Substitutions in a minibinder against PET54

The target was Saccharomyces cerevisiae protein PET54: MKASSKAIKLVLDHLKSTGRVLGSVESGNSATISEKTASVNKQQQLQEKKPSVLQYRSYNPYLVKEDFLSILPENLYKKRGQFTNELDFQLMKVRDPKYFQFKDQYYLFFNDYNSLTEYIKLTKHSRINKIRVKMTPLAQPLPTLLTKLQRYSKNLYNAFRSSEQYFEGLNEKVDVSGEFTTNQLRSILDSVEEIENKSVLVWNIPTKLRSHDILNYFWFYNIRSSFKIYWDDEMKRNLRFISFENSHDAYRFKRNYHGLLAKELLTLSEKGDAADYSLEMDDSKILIEHLSE

The starting minibinder was: SDEVRYLLERARFLLMYAQWLIRFAEYLADQGDYEDAIELFNEALEILEKALDLLDQARKKAEELGDPSLAEKIRDLMKEAREKLEEAEELIQRAEQMLKEK

In silico complex, binder last:
């Protein structure tokens, strides 16, 4: 008999509704924090037109575009899994720009506001995984949204290239030059999707392993870059970014190593030298998140 | 100050890790893997306890520096983190009950 996932989901939904701790950590009081939440009717109403973007809040990081398409009425035309232009959208899992952590929300980017309004109307009473959807038009004005997404895109691109570019780029000011257009937005989204498909976040690879060691241990995965984004020496926990030359290797890497004990990973990929590391390893599990999944 | 900022940054990182652990443990519990889910929930509790300890240290330092506004904001974060910790404890109890019924 399966566990009562309903009871677990109810508690997790409560944790998510009180997830202000995580949202506060993300938006904290540091001088570098952008204003991600605007209270009522401020700058965005006085500046620019609203972008054609819906926000969907969910603790579930595994939603894909089909989850948002499947809640549309079946009488809409879908051919071979294709969607009409009027309701076409691009899905983005929203992540913080420094640690690339899921922010319990998704953006649906529509071509125009009429499409956004029609989607809300058609999904007003729908459910995703038995949870009633609440699709909310994003209140941020387009320039603010573009700046936010450009910061994320640049940090991600820099991480995809190298640790040096990532860390040097954290303090660089982001220029959103030129017009604030939907073509500019689409270009950012396409670039992000391409890189996310080839990238993973990995918890708990032994902190003593350097990027060179990672490349040697995983030589047949075509790793492009690998580095620690953050680590805590006392707790012996770290977060590593790993990018690959192709998405197949990123998926395969997760499939093969997610959930393994750190010491078992070393014995699977090494000879004599790995044994020295395994004697020092705690029993932490390697936990892998693929950025596009 | 630099020390308060450092403590807050560490706490923020640990809170993000705990949230990731909870999400993955929920996924495992939904698949019926209650033993693994309980293990990850327990690690999340350990991480939350450490994050609370760091936040408490940051609050004390903010008070010593005469910044009561910052100290109050840190207390609010601690309250929210404690509530999440208590709810994670409930998740563990429910997963343990499900394991026994299996």
């Amino acid at each position: 008999m399966k566990a009562s996932s309903k009871a677990i989901k109810l508690v997790l939904d409560h944790l998510k509704s009180t997830g202000r701790v995580l949202g506060s950590v993300e938006s904290g009081n540091s001088a570098t924090i952008s204003e991600k939440t605007a209270s009522v009717n401020k700058q965005q109403q006085l500046q620019e037109k609203k972008p054609s973007v819906l926000q969907y809040r969910s603790y579930n990081p595994y939603l894909v575009k089909e989850d948002f398409l499947s809640i549309l009425p079946e009488n809409l035309y879908k051919k071979r899994g294709q969607f009409t232009n009027e309701l076409d959208f691009q899905l983005m899992k929203v992540r913080d720009p420094k640690y690339f952590q899921f922010k319990d929300q998704y953006y649906l980017f529509f071509n125009d506001y009429n499409s956004l309004t029609e989607y809300i109307k058609l999904t007003k009473h729908s459910r995703i995984n038995k949870i009633r959807v609440k699709m909310t038009p994003l209140a941020q004005p387009l320039p603010t949204l573009l700046t936010k997404l450009q910061r994320y895109s640049k940090n991600l691109y820099n991480a995809f290239r190298s640790s040096e570019q990532y860390f040097e780029g954290l303090n660089e000011k982001v220029d959103v030059s030129g017009e604030f257009t939907t073509n500019q937005l689409r270009s950012i989204l396409d670039s992000v999707e391409e890189i996310e498909n080839k990238s993973v976040l990995v918890w708990n690879i032994p902190t003593k392993l350097r990027s060179h060691d990672i490349l040697n241990y995983f030589w047949f995965y075509n790793i492009r870059s690998s580095f620690k984004i953050y680590w805590d020496d006392e707790m012996k926990r770290n977060l590593r970014f790993i990018s690959f030359e192709n998405s197949h290797d990123a998926y395969r890497f997760k499939r093969n190593y997610h959930g393994l004990l750190a010491k078992e990973l070393l014995t699977l990929s090494e000879k004599g030298d790995a044994a020295d590391y395994s004697l020092e390893m705690d029993d932490s599990k390697i936990l892998i998140e693929h950025l596009s999944e | 100050s630099d020390e308060v900022r450092y403590l807050l940054e560490r706490a923020r990182f640990l809170l993000m890790y705990a949230q990731w652990l909870i999400r993955f443990a929920e996924y495992l519990a939904d698949q019926g893997d209650y033993e693994d889910a309980i293990e990850l929930f327990n690690e999340a509790l350990e991480i939350l306890e450490k994050a609370l300890d760091l936040l408490d240290q940051a609050r004390k330092k903010a008070e010593e520096l005469g910044d009561p506004s910052l100290a109050e904001k840190i207390r609010d974060l601690m309250k929210e983190a404690r509530e999440k910790l208590e709810e994670a404890e409930e998740l563990i109890q429910r997963a343990e009950q499900m394991l026994k019924e299996k």

All structures and effects below came from a structural model and remain predictions, untested by experiment.

1. The mutant p.Met16Phe + p.Tyr17Phe + p.Asp36Thr was made from the starting binder. On helix 1, Met16 had rested against target Tyr99 and Gln101, while Tyr17 had contacted target Trp203 and Arg237 and hydrogen-bonded to Asn204. Asp36, on helix 2, had formed a salt bridge with target Lys285. Predicted affinity was about the same, and the start remained the running best. Both phenylalanines kept the old partners, with Phe16 adding target Asp96, but the hydrogen bond and salt bridge disappeared as the binder shifted. Gains and losses may have cancelled.

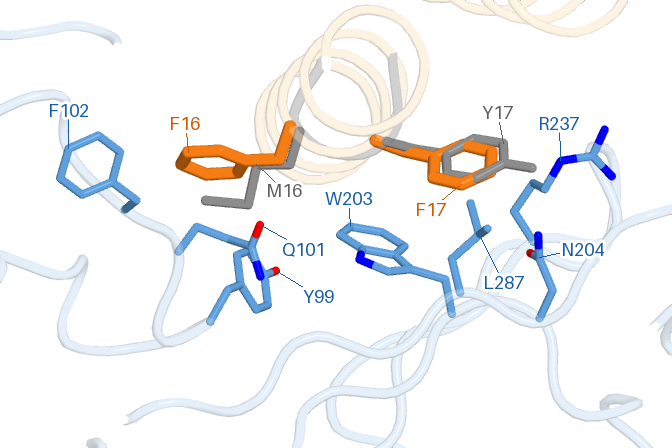
Substitutions p.Met16Phe + p.Tyr17Phe, with old side chains gray, new ones orange, and target residues including Tyr99, Trp203 and Asn204 blue. In every panel, a dashed line is a polar contact in that particular model; the text follows the consensus of the predictions, so the two can differ.

2. In p.Trp20Phe + p.Asp36Thr, the replaced helix 1 tryptophan had lain against target Trp203 and Leu287 and hydrogen-bonded to Glu289, and the aspartate had paired with target Lys285. Predicted affinity rose sharply, making this the running best. Phe20 kept the packing without the hydrogen bond, Thr36 made no lasting contact, and binder Arg12 gained a salt bridge to target Asp96. A shift in the binder's position may have helped, but neither substitution could be credited alone.

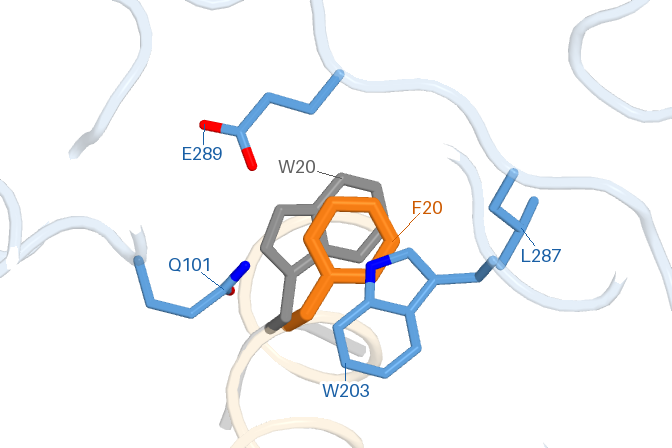
Substitution p.Trp20Phe beside target Gln101, Trp203, Leu287 and Glu289.

3. The mutant p.Phe20Trp + p.Ile47Tyr replaced the ring lying on target Trp203 and Leu287, and a helix 2 isoleucine that had grazed target Met235 and Arg237. It was less likely to bind, by the model, and was dropped. The binder sat differently, with Trp20 hydrogen-bonded to target Gln101, and Tyr47 touching target Met235 and hydrogen-bonding to Arg237. Fitting both larger rings may have forced a poorer arrangement.

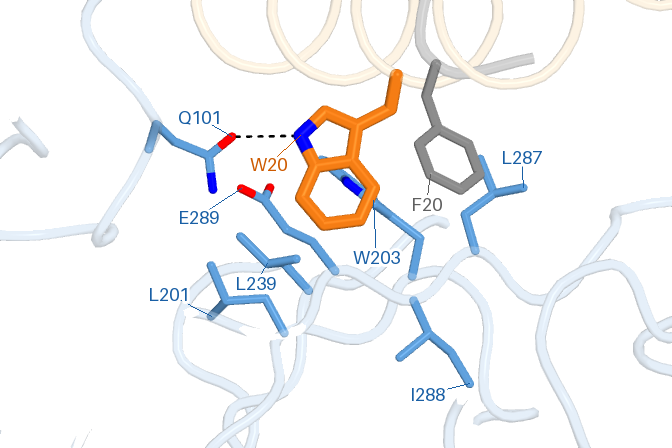
Substitution p.Phe20Trp among target residues including Gln101, Trp203 and Leu287.

4. The single substitution p.Leu14Asn changed a helix 1 leucine that had packed against target Met235. It was predicted to weaken binding and was not kept. Asn14 only brushed target Asp232 and Met235, and the shifted binder lost its salt bridge to target Asp96. A polar amide probably matched the nonpolar methionine less well than leucine had.

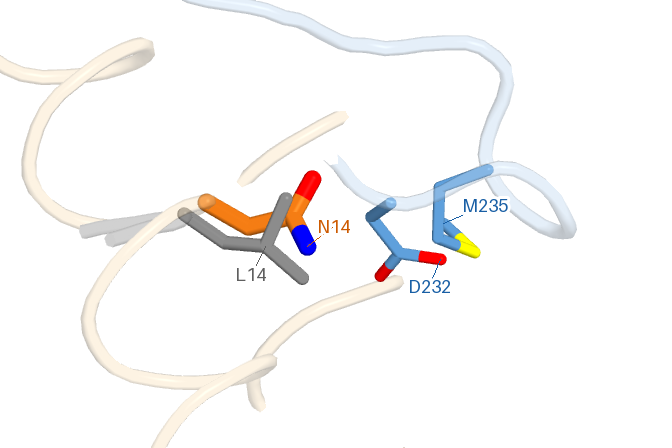
Substitution p.Leu14Asn near target Asp232 and Met235.

5. Next came p.Met16Phe + p.Phe20Trp + p.Lys102Arg. Met16 had touched target Tyr99 and Gln101, Phe20 had touched target Trp203 and Leu287, and the binder's terminal Lys102 had no stable partner. Predicted affinity fell, so the running best stood. Phe16 added target Asp96, Trp20 hydrogen-bonded to target Glu289, and Arg102 stayed free. These contacts did not explain the decline.

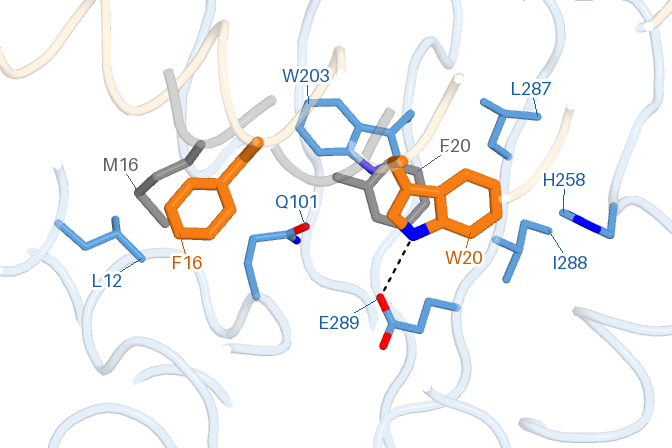
Substitutions p.Met16Phe + p.Phe20Trp with target residues including Gln101, Trp203 and Glu289.

6. The mutant p.Phe20Trp + p.Asp53Lys altered the ring against target Trp203 and Leu287, along with a helix 2 aspartate that had no regular target contact. Predicted affinity rose, and this became the running best. Trp20 regained packing and a hydrogen bond with target Glu289, Lys53 found no partner, and salt bridges to target Lys98 and Asp96 were lost. The indole NH, a donor that phenylalanine lacks, may have helped, but mutants 3 and 5 suggested that any benefit depended on the accompanying substitutions.

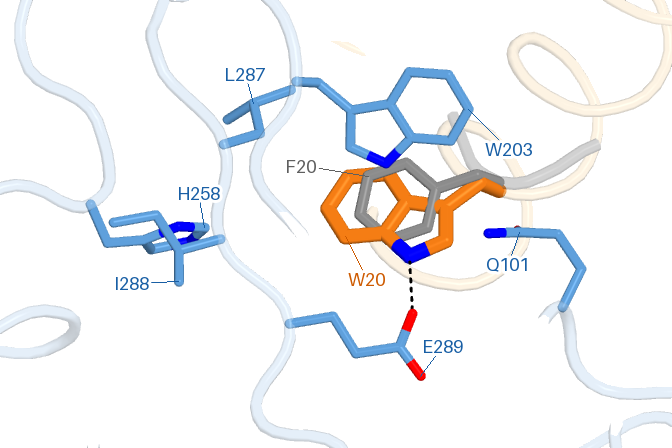
Substitution p.Phe20Trp beside target residues including Trp203, Leu287 and Glu289.

7. In p.Lys53Asp + p.Glu80Asp, on helices 2 and 3, neither old residue had consistently touched the target. Modelled affinity hardly moved, and the running best was retained. Asp53 stayed free and Asp80 reached target Leu12, while packing on target Tyr230, Glu289 and Tyr62 was lost elsewhere, apparently an even trade.

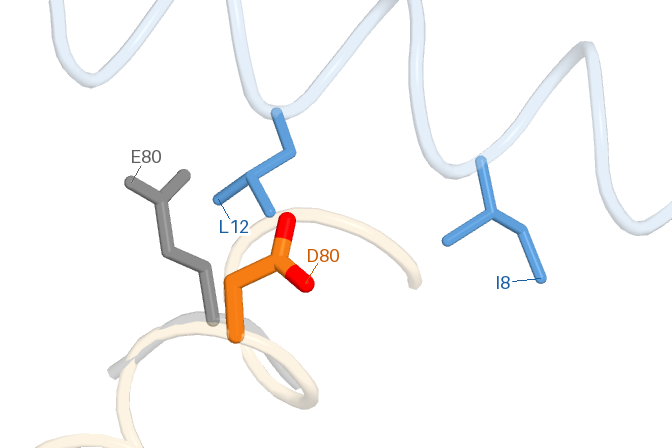
Substitution p.Glu80Asp near target Ile8 and Leu12.

8. The mutant p.Met16Phe + p.Phe24Leu + p.Lys53Asp followed. On helix 1, Met16 had met target Tyr99 and Gln101, and Phe24 had leaned on target His258; binder Lys53 had been unengaged. By the model it was far less likely to bind, and it was discarded. Phe16 added target Leu12 and Asp96, Asp53 remained free, and Leu24 scarcely reached target Tyr62, His258 and Leu287. Losing aromatic packing on the histidine plausibly contributed, although that substitution was not isolated.

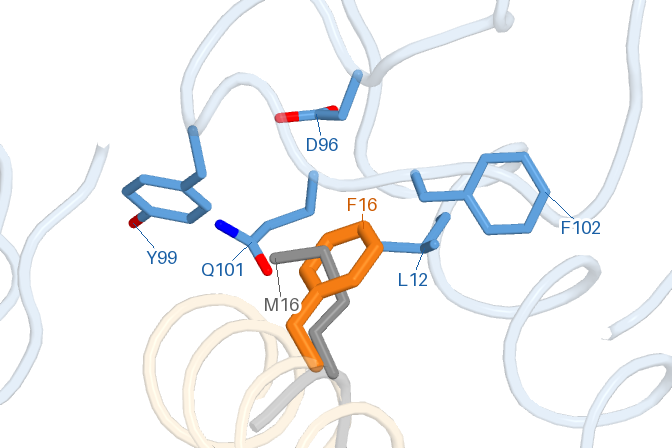
Substitution p.Met16Phe amid target Leu12, Asp96, Tyr99, Gln101 and Phe102.

9. In p.Arg12Tyr + p.Met16Phe + p.Lys53Asp, only the methionine had held steady contacts, with target Tyr99 and Gln101. Predicted affinity fell steeply, leaving the running best in place. On helix 1, Tyr12 packed against target Ile8, Leu12 and Tyr99, and Phe16 against target Ile8, Tyr99 and Gln101. Binder Asp53 had no partner. Two new rings a turn apart may have crowded this patch, since the binder shifted and its Glu9 left target Tyr230.

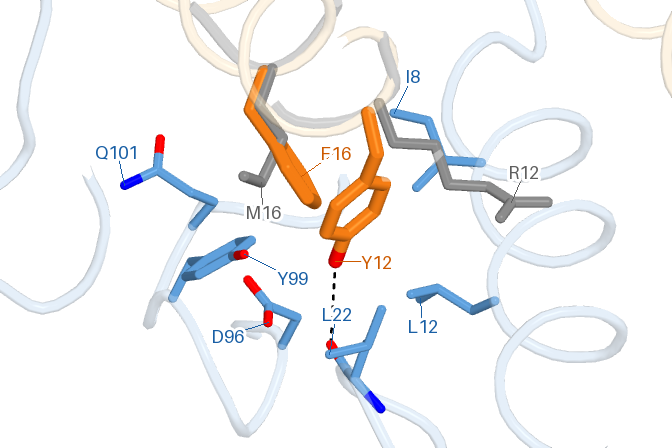
Substitutions p.Arg12Tyr + p.Met16Phe with target residues including Ile8, Tyr99 and Gln101.

10. The mutant p.Lys53Asp + p.Glu87Gln changed residues on helices 2 and 3 that had lacked persistent target contacts. It was predicted to strengthen binding slightly and became the running best. Neither new residue engaged the target, but binder Lys50 gained a salt bridge to target Glu234. Any benefit was presumably indirect.

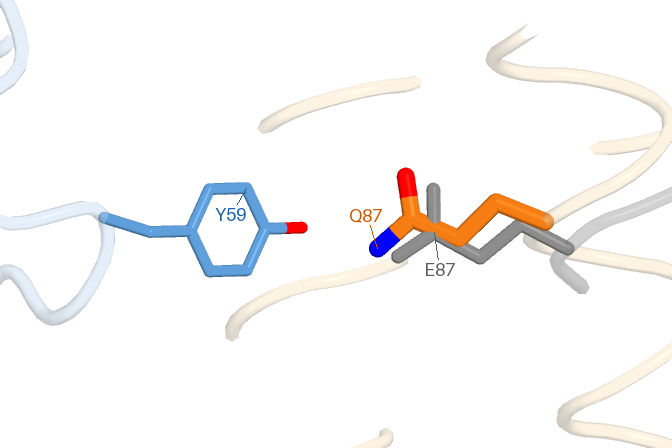
Substitution p.Glu87Gln, drawn with target Tyr59.

11. Substitution p.Arg12Gln replaced a helix 1 arginine with no settled partner in the running best. The mutant was about as likely to bind, by the model, and was not carried forward. Gln12 touched target Ile8, while binder Met16 lost target Gln101. The arginine's charge therefore seemed dispensable here.

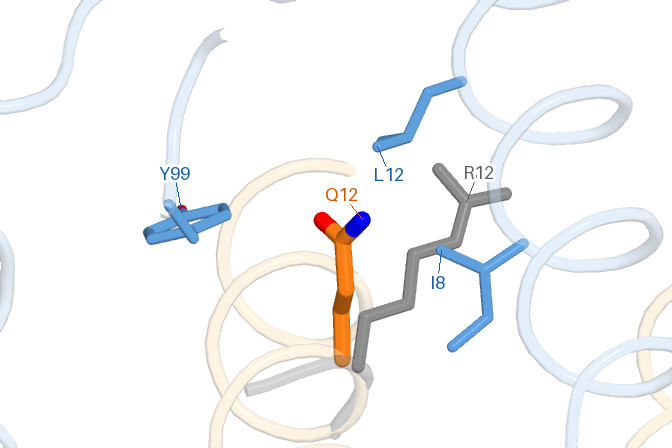
Substitution p.Arg12Gln near target Ile8, Leu12 and Tyr99.

12. Both positions in p.Lys84Arg + p.Gln87Glu lay on helix 3, where the old residues had made no sustained target contact. Predicted affinity stayed roughly level, and the running best held. Arg84 lay against target Ala7, Ile8 and Val11, and Glu87 hydrogen-bonded to the backbone of target Ala7. These contacts near the target's N-terminus apparently added little, or were offset by binder Glu9 leaving target Tyr230.

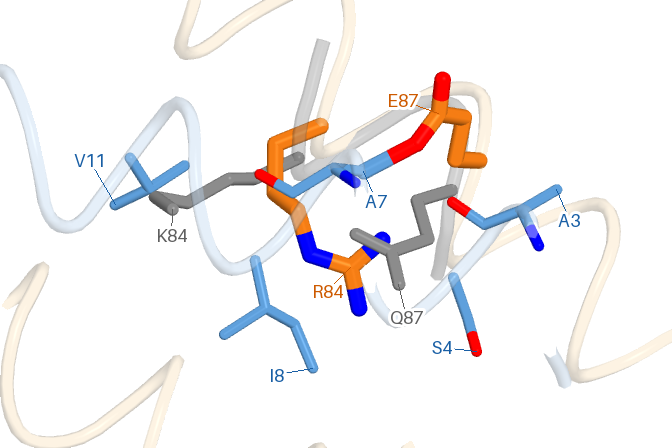
Substitutions p.Lys84Arg + p.Gln87Glu beside target Ala3, Ser4, Ala7, Ile8 and Val11.

13. In p.Glu9Asp + p.Gln87Glu, the helix 1 glutamate had formed a salt bridge with target Lys98 and rested on Tyr230; the glutamine had been free. There was no clear change in predicted binding, and neither substitution was kept. Asp9 retained target Tyr230 and added a backbone hydrogen bond to it, perhaps compensating for the salt bridge that the shorter side chain lost. Binder Glu87 had no stable contact.

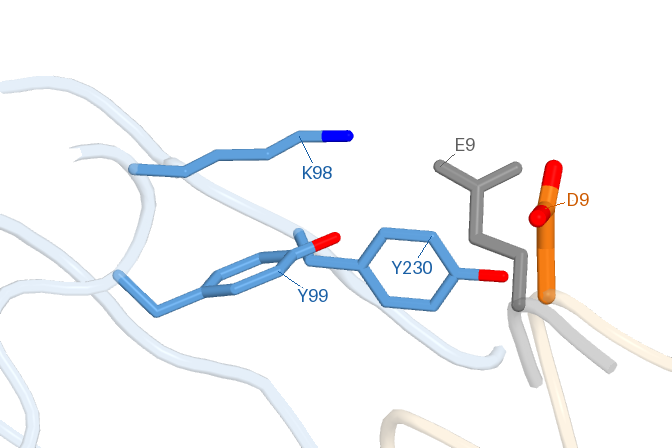
Substitution p.Glu9Asp with target Lys98, Tyr99 and Tyr230.

14. Substitution p.Glu46Tyr replaced a helix 2 glutamate that had not steadily touched the target. Predicted affinity was essentially unchanged, so the running best stayed. Tyr46 settled against target Met235, but binder Lys50 lost its salt bridge to target Glu234, which may have offset the added packing.

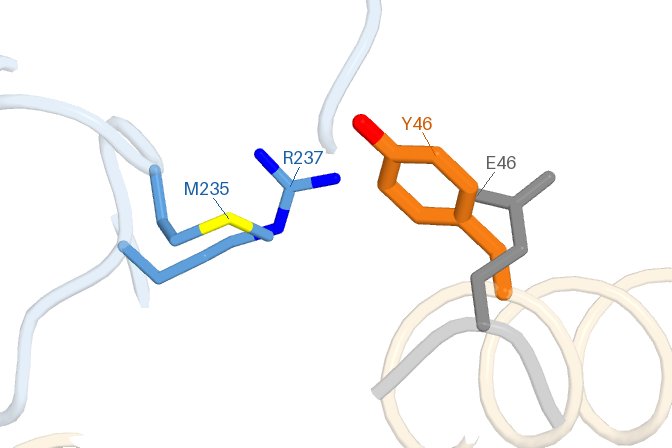
Substitution p.Glu46Tyr beside target Met235 and Arg237.

The overall best was mutant 10, whose predicted affinity was far above the start's. After the reversions, it differed only by p.Asp36Thr + p.Glu87Gln. Its interface was modelled with confidence, but neither new residue steadily touched the target, so direct contacts did not explain the gain.

Its sequence was: SDEVRYLLERARFLLMYAQWLIRFAEYLADQGDYETAIELFNEALEILEKALDLLDQARKKAEELGDPSLAEKIRDLMKEAREKLEQAEELIQRAEQMLKEK

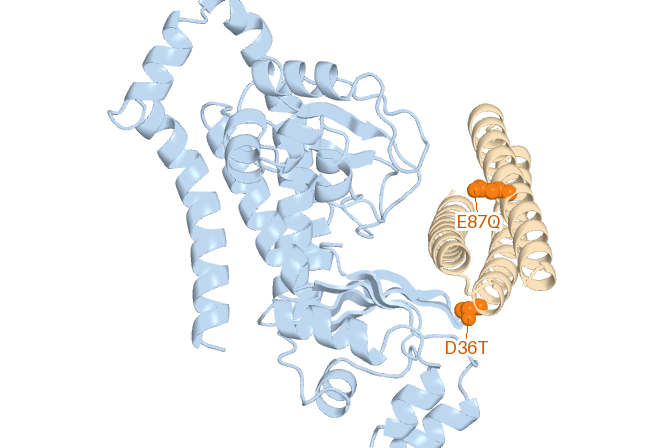
The final complex, with the target pale blue, the binder pale orange, and the side chains of p.Asp36Thr + p.Glu87Gln as orange spheres.

The predictions favored an interface carried by the aromatic face of binder helix 1: Phe13, Tyr17 and Trp20 around target Trp203, Phe24 on target His258, and Tyr27 on target Tyr62. Tyr17 and Trp20 also hydrogen-bonded to target Asn204 and Glu289, although phenylalanine was workable at position 20. Nonpolar Leu14 suited target Met235, and flexible Met16 suited target Tyr99 and Gln101. Complementary charges surrounded this face: binder Glu9 and Glu43 met target Lys98 and Arg237, binder Arg10 and Lys50 met the target's Asp232 and Glu234 patch, and binder Arg23 met target Asp104.

The model favored keeping binder Thr36 and Gln87, and disfavored polar asparagine at position 14. Less certainly, because they came only in combinations, it disfavored phenylalanine at 16, leucine at 24, and tyrosine at 12 or 47. Extra contacts with the target's N-terminal segment brought no predicted gain.